Researcher: Which surface of this Dothideomycetes CENP-V/GFA domain-containing protein does the nanobody cover?

Target: MAHPTLHGSCACGRNRYVVQIPPKDIQLAEILCDSTSASRQHSASPLTLWLRVPLTWYQSATFAQLPDEERPTILRTFISPFASHTRRQFCGYCGTQLTSWHERTREDAEHIQLTVGSLLDEDQEMLGQLGLLPSVDSSDEDTGAVDPMEGPSRPSRQVTRSGPHARGAPWFEEMVENSRLGRFKQQRGGHTYHDGSVKVEWEVVEWTEGDDADDEATSAGKRKAGELEAGDMEMRTV

Starting nanobody: QVQLQESGGGLVQAGGSLRLSCAASGNTEGLARMGWYRQAPGKEREFVAAISSDGYTSYADSVKGRFTISRDNAKNTVYLQMNSLKPEDTAVYYCASILDGYWGQGTQVTVSS

Here is the predicted structure of the unmutated complex.
């Protein structure tokens, strides 16, 4: 029986990992929402999402792109002087944050936290299939407590799309649209790689309050990103 | 640039003991969690034991009470004391630092009935 497997990579491809999930133990995996100050600073983001799994499910590899690259320069470890029991790993070349590991307790030492952002696009979608994402919101989970003055859900936010749909993290983009974060101007998209699977595209999404908010203003941003072709680079395992 | 070298394997009668060693060499500063894995013929590799740099240990249920993992940070060496060995413990035993992605070449342990 094949095990579900998640794959991760840094942006440049030098660091890759797999998470092999035993089918009967999927409940041991969880996604954590982390706004601690240390993670905020390390990731330069107010929020870090971690996939926390037993360490025995995790395997990593490094791939040199130039002949003199070595594993320690590719997979770098940061240990804060204020948190000597925590190791954070990142790519030494592209900076992608990959893992956080803690040894303060036995429980923590037996697990590893992996940035959800480093999972490959297909594996982003697999998170929902594995039941690791929160339930898609529905009024069923609101226990049916309905404010009579709260009619139909707010008018849908106007989404202006000016190019081909691109892949990013659709499950997260949906969560943002339904939250206060959706009130920020949105940029969404994915990448087209040299093999032609996905192009770099972008779109501007603006949230508006009214049903008839100026559709022309929100759709006037039709434009295409320039094509970005990933370079062919020789890679070797180190 | 870490090399992991296992030693101490061999043939032993059921009920006997062996002590495996894993010497780490190269740029070993700060190797955090070291562990032992084993693979019997025709089976997938399985976890045996691990120890963190702070000394927290973990064991597979099949070896609890019989195996003890320890480390000597000054020597960059991890040990697996295997007592009350059973024929089911027969396997190639690998030392690993999974967090950092390093594996040894393995040492054979054979337990005769």
């Amino acid at each position: 029986m094949a095990h579900p497997t998640l794959h991760g990579s840094c942006a440049c491809g030098r660091n890759r990992y797999v998470v092999q999930i035993p089918p009967k133990d999927i409940q041991l995996a969880e996604i954590l929402c982390d706004s601690t100050s240390a993670s905020r600073q390390h990731s330069a983001s107010p929020l870090t999402l971690w996939l926390r799994v037993p360490l025995t499910w995790y395997q990593s590899a490094t791939f040199a792109q130039l002949p003199d690259e070595e594993r320690p320069t590719i997979l770098r470890t940061f240990i804060s002087p204020f948190a000597s029991h925590t190791r954070r790993q990142f790519c030494g070349y592209c900076g992608t944050q990959l893992t956080s590991w803690h040894e303060r307790t036995r429980e923590d030492a037996e697990h590893i936290q992996l940035t959800v952002g480093s999972l490959l696009d297909e594996d982003q979608e697999m998170l929902g299939q594995l039941g690791l994402l929160p339930s898609v919101d529905s009024s069923d989970e609101d226990t049916g407590a309905v404010d009579p003055m709260e009619g139909p859900s707010r008018p849908s936010r106007q989404v202006t799309r000016s190019g081909p749909h691109a892949r990013g993290a659709p499950w997260f983009e949906e969560m943002v649209e339904n939250s206060r974060l959706g009130r920020f101007k949105q940029q969404r998209g994915g990448h087209t790689y040299h093999d032609g699977s996905v192009k770099v595209e972008w779109e501007v999404v603006e949230w508006t309050e009214g049903d008839d908010a100026d559709d022309e203003a929100t759709s006037a941003g039709k434009r295409k990103a320039g094509e970005l072709e990933a370079g062919d680079m020789e890679m070797r395992t180190v | 640039q870490v090399q992991l070298q296992e030693s101490g394997g061999g043939l032993v009668q059921a009920g006997g003991s062996l002590r495996l060693s894993c010497a780490a060499s190269g740029n070993t500063e700060g190797l955090a969690r070291m562990g032992w894995y084993r693979q019997a013929p025709g089976k997938e590799r399985e976890f045996v034991a691990a120890i963190s740099s702070d000394g927290y240990t973990s064991y597979a249920d099949s070896v609890k009470g019989r195996f003890t993992i320890s480390r000597d940070n000054a020597k960059n060496t991890v040990y697996l004391q295997m007592n009350s060995l059973k024929p089911e413990d027969t396997a190639v035993y690998y030392c690993a630092s999974i967090l950092d992605g390093y594996w040894g070449q393995g040492t054979q342990v054979t337990v005769s009935s």

Modeller: It covers the target's hydrophobic Leu55 and Trp101, polar Gln89, and charged Arg71, Arg87, Glu103, Arg106 and Glu110. Numbering is sequential along each chain. All structures and outcomes here are computed rather than measured.

Researcher: Classify R33T in CDR1 with S53A in CDR2: enhancing, neutral or detrimental?

Modeller: Predicted to be enhancing, so both enter the running best. Thr33 keeps Arg33's contact with target Leu55 but gives up Trp101, Ala109 and Glu110. Ala53 loses serine's hydrogen bonds to target Glu103. The pose shifts, separating binder Asp54 from the like-charged Glu103 and bringing the framework against target Gln59 and Gln20. That may explain the gain, though neither swap is isolated.

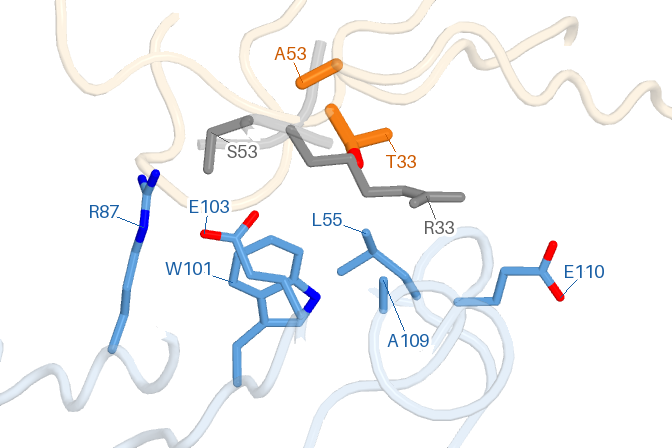
R33T and S53A near target Leu55, Glu103 and Glu110, with old side chains gray, new ones orange and target residues blue. Each close-up shows one of several predicted models, with close polar atoms joined by dashes; the description keeps to bonds found in a majority of the models.

Researcher: Predict the outcome of G101H, in CDR3, on complex formation.

Modeller: It is predicted to be strongly disfavoured. Gly101's backbone hydrogen-bonds to target Arg71, whereas histidine yields no reliable pose. The loop may need glycine's small size or flexibility.

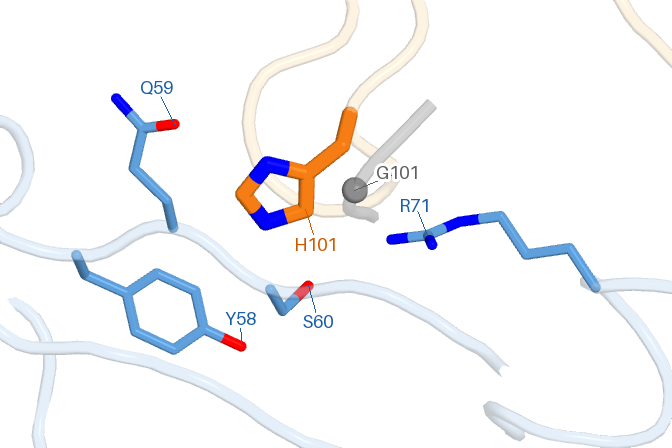
G101H near target Tyr58, Gln59, Ser60 and Arg71.

Researcher: Can G30Q, in CDR1, be regarded as beneficial?

Modeller: No, it is predicted to be detrimental. The backbone bond to target Arg87 survives, but framework contacts with target Gln20, Gln59 and Ser60 disappear, and binder Asp54 again approaches target Glu103. These indirect changes may explain the loss.

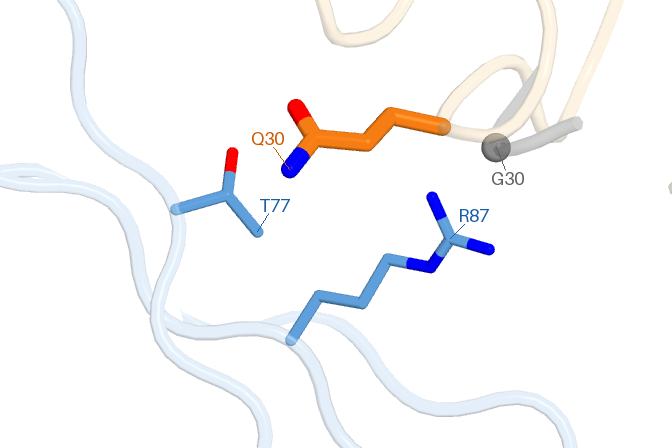
G30Q near target Thr77 and Arg87.

Researcher: D100G in CDR3: good idea or bad idea for binding?

Modeller: Bad idea; predicted binding drops sharply. Asp100 bonds to target Arg71 through its backbone. Glycine could do likewise, yet no dependable pose emerges, so the side chain may help shape the loop.

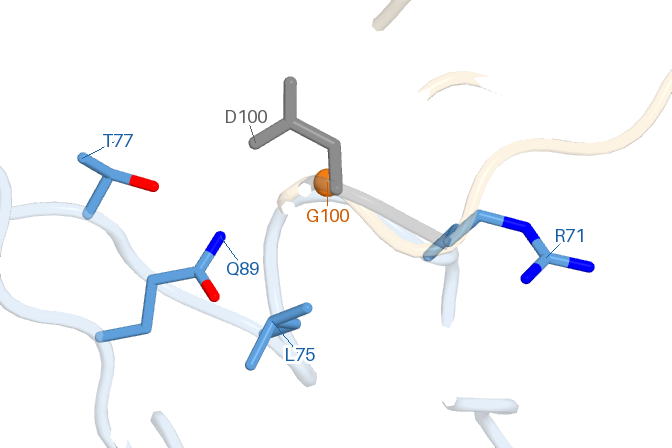
D100G near target Arg71, Leu75 and Gln89.

Researcher: How would you classify T57G in CDR2 with I98N in CDR3?

Modeller: Detrimental to predicted affinity. Gly57 loses threonine's faint contact with target Arg106. Asn98 still rests against target Leu55, but an amide probably suits that hydrophobic partner less than isoleucine does. Either swap could be responsible.

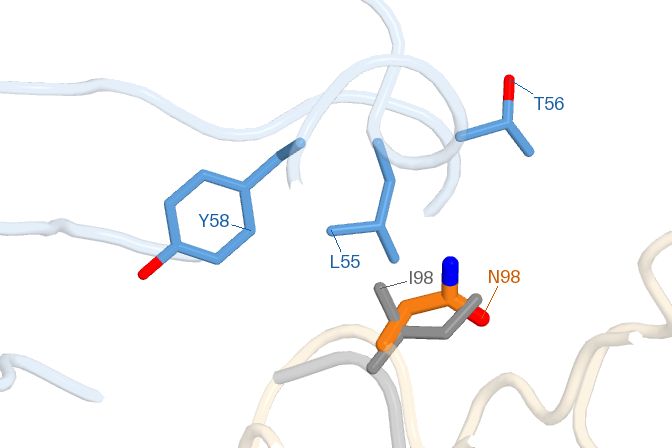
I98N near target Leu55, Thr56 and Tyr58.

Researcher: What does Y102A, in CDR3, do to complex formation?

Modeller: Formation is predicted to be favoured, and the swap joins the running best. Tyr102 lies against target Arg71, which alanine only grazes. Binder Val2 gains a backbone bond to that arginine as Gly101 loses one, and binder Asp61 gains a salt bridge to target Lys24. Removing the ring may let the nanobody settle differently.

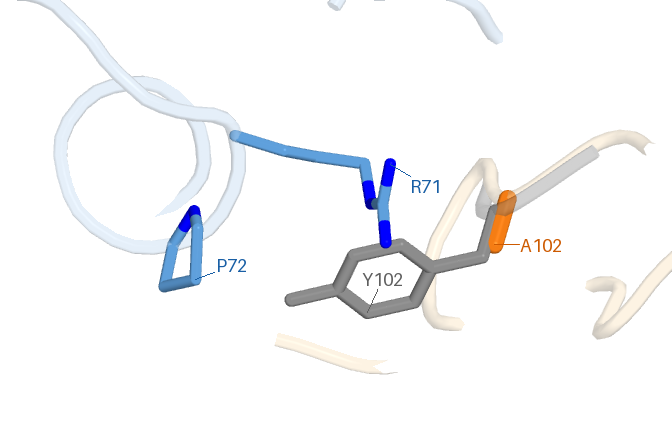
Y102A near target Arg71 and Pro72.

Researcher: Is D100L beneficial for engaging the target?

Modeller: No, it is predicted to be severely detrimental. Asp100 now only brushes target Arg71 and Leu75, yet leucine leaves no credible pose. Such light contacts do not explain so large a loss.

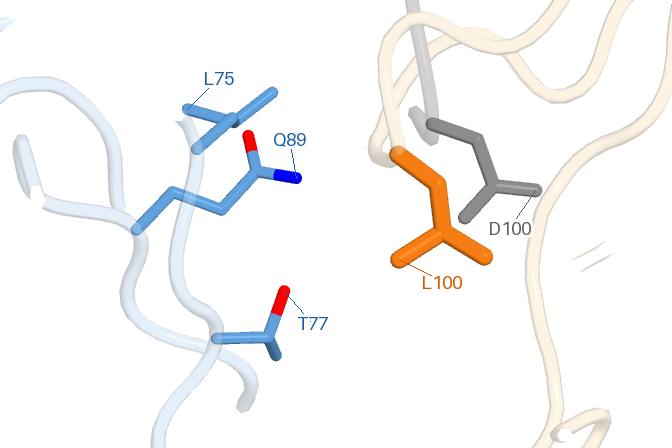
D100L near target Leu75, Thr77 and Gln89.

Researcher: Y56D in CDR2 with D100N: good idea or bad?

Modeller: Bad idea; modelled binding falls steeply, with no trustworthy pose. Y56D removes a ring resting on target Arg106, while D100N keeps aspartate's approximate shape but removes its charge. This trial cannot separate their effects.

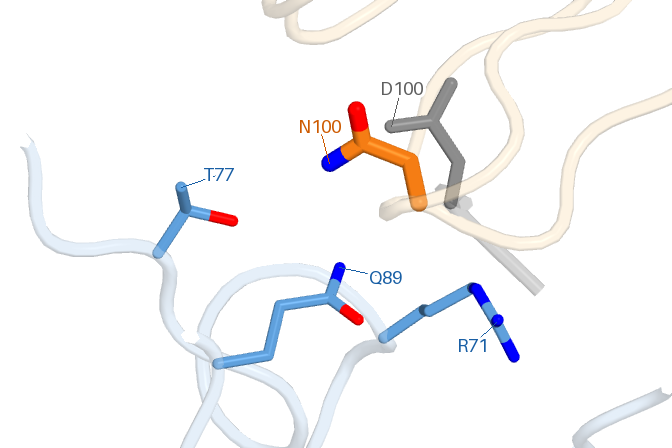
D100N near target Arg71, Thr77 and Gln89.

Researcher: Classify Y56L together with the CDR3 swap L99F.

Modeller: Strongly detrimental in the prediction. In the running best, Tyr56 meets target Arg106, while Leu99 nestles against target Trp101 and bonds through its backbone to target Gln89. Both replacements are hydrophobic, yet the pose becomes uncertain, suggesting that shape matters at one or both positions.

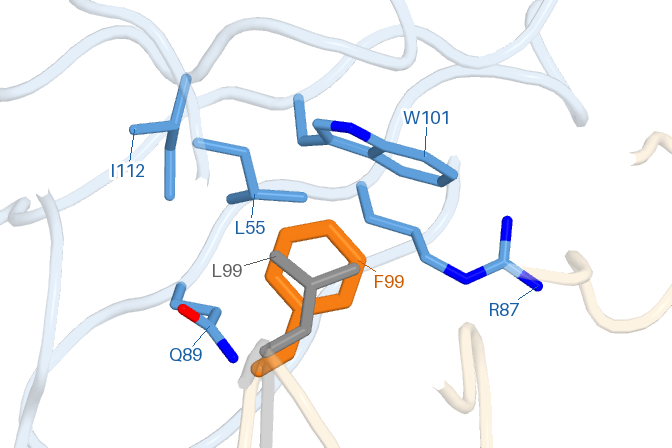
L99F near target Leu55, Gln89 and Trp101.

Researcher: Predict the outcome of D100Y.

Modeller: Complex formation is predicted to be heavily disfavoured. Aspartate's glancing contacts give way to an unresolved pose. Glycine, leucine and tyrosine all fail here, so bulk alone is an unlikely cause; aspartate's charge or hydrogen bonding may support the loop.

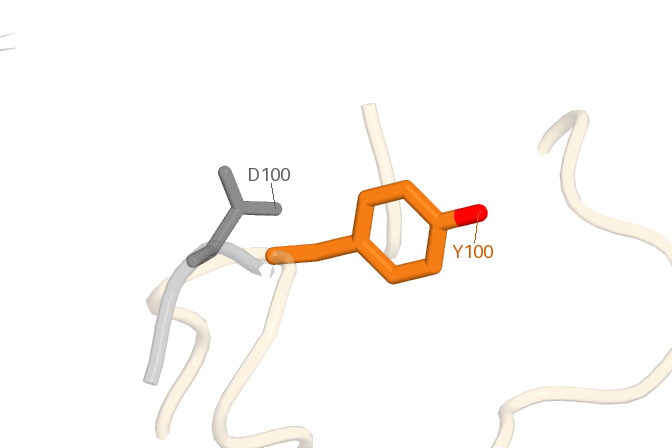
D100Y, with no target residue close enough to be drawn.

Researcher: Can I98R with D100Y be regarded as beneficial?

Modeller: No, the pair is predicted to be very detrimental, with no convincing pose. Arginine puts a charge where Ile98 meets target Leu55, but D100Y is already damaging alone, so arginine's share is unknown.

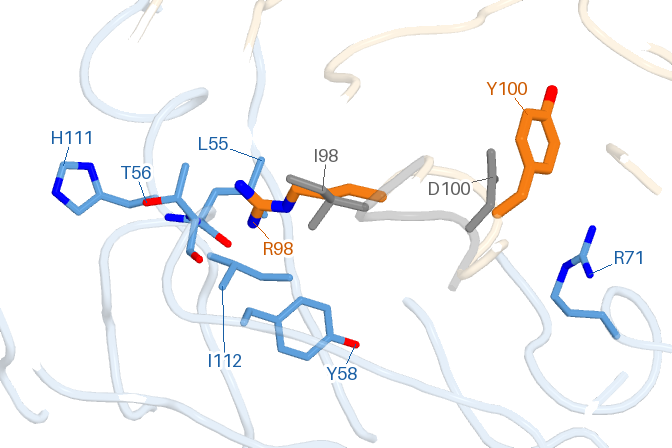
I98R and D100Y laid onto the earlier design's pose, near target Leu55, Tyr58 and Arg71.

Researcher: L99T with D100Y: good idea or bad?

Modeller: Bad idea; expected binding drops sharply, and the placement is unreliable. Threonine offers target Trp101 less hydrophobic surface than leucine does, though D100Y could account for the loss by itself.

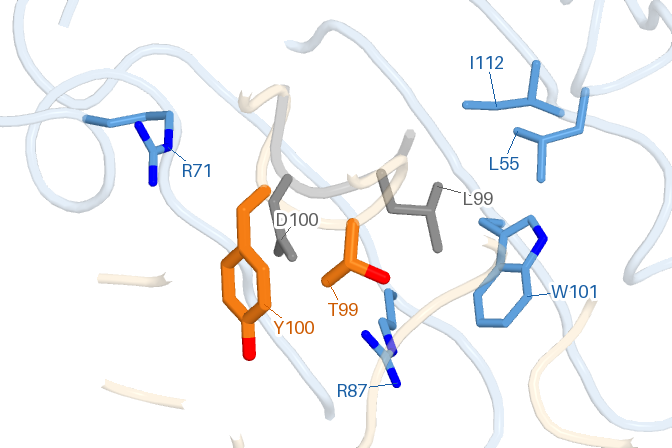
L99T and D100Y laid onto the earlier design's pose, near target Arg71, Arg87 and Trp101.

Researcher: Classify I98N alone: enhancing, neutral or detrimental?

Modeller: Predicted to be strongly detrimental. No dependable pose remains, which suggests that target Leu55 needs a hydrophobic partner here. Asn98 does keep that contact in the trial with T57G, before Y102A, so the severity may depend on the surrounding sequence.

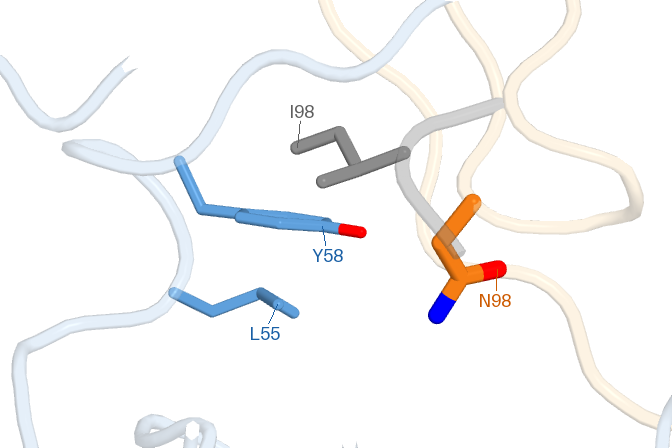
I98N laid onto the earlier design's pose, near target Leu55 and Tyr58.

Researcher: How does S58Y, in CDR2, affect complex formation?

Modeller: Formation is predicted to be greatly disfavoured. Ser58 skims target Thr56, whereas tyrosine leans on target Glu110. Meanwhile, framework Tyr37 loses its hydrogen bond to target Thr56, and framework Arg45 its bonding to target Gln59. The larger ring may gain its contact by displacing the framework.

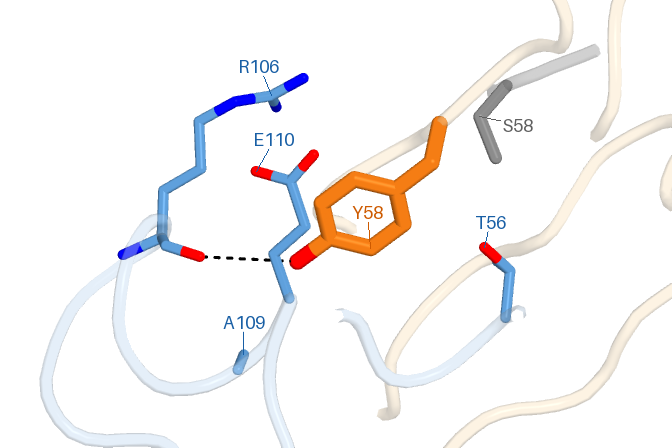
S58Y near target Thr56, Arg106 and Glu110.

Researcher: Is L99F alone beneficial for engagement?

Modeller: No, it is predicted to be highly detrimental. Leucine's fit against target Trp101 and backbone bond to Gln89 give way to an uncertain pose, even with binder Tyr56 intact. The site may be too tight for a rigid ring.

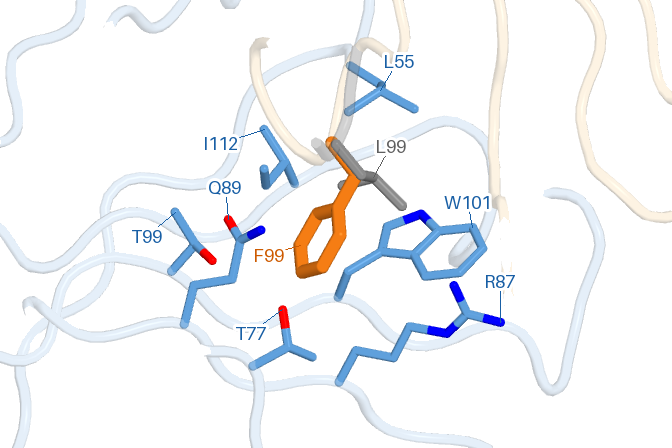
L99F near target Leu55, Gln89, Trp101 and Ile112.

Researcher: S52L in CDR2: good idea or bad?

Modeller: Good idea; predicted affinity rises, and the swap joins the running best. Ser52 has no lasting target contact, but leucine reaches target Glu110, plausibly along the carbon portion of its side chain. Binder Tyr56 also meets Glu110, binder Asp54 forms a salt bridge with target Arg106, and binder Ala102 settles against target Arg71.

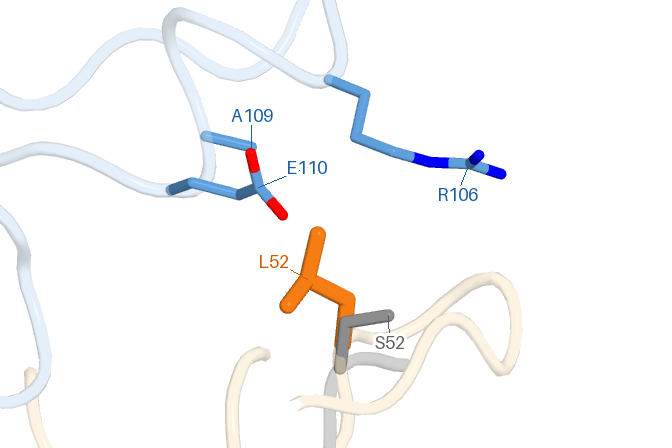
S52L near target Arg106, Ala109 and Glu110.

Researcher: Which design is best overall?

Modeller: The one carrying R33T, S52L, S53A and Y102A. It is predicted to bind far better than the start, with a confidently modelled interface.

Final nanobody: QVQLQESGGGLVQAGGSLRLSCAASGNTEGLATMGWYRQAPGKEREFVAAILADGYTSYADSVKGRFTISRDNAKNTVYLQMNSLKPEDTAVYYCASILDGAWGQGTQVTVSS

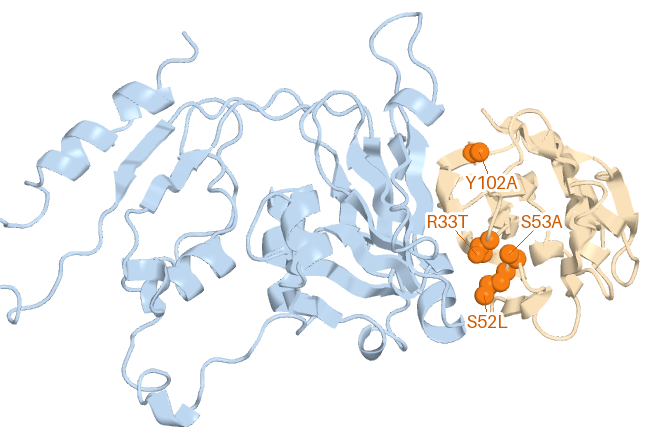
The final complex, with the target pale blue, the binder pale orange and side chains that differ from the start as orange spheres.

Researcher: What does this target want from a binder?

Modeller: The predictions favour aliphatic CDR3 side chains, with Ile98 against target Leu55 and Leu99 against target Trp101. They also favour keeping binder Asp100 and Gly101, despite little direct contact, and a small Ala102 beside target Arg71.

In CDR2, they favour hydrophobic Leu52 against target Glu110, accompanied by acidic Asp54 and aromatic Tyr56 at target Arg106. Binder Thr33 and Ala53 are supported only as a pair. Framework Tyr37, Arg45 and Trp103 appear to anchor the nanobody around target Gln59.

The predictions argue against enlarging binder Gly30 or Ser58 at the expense of those framework contacts, making position 98 polar, putting a ring at 99, or replacing Asp100 or Gly101.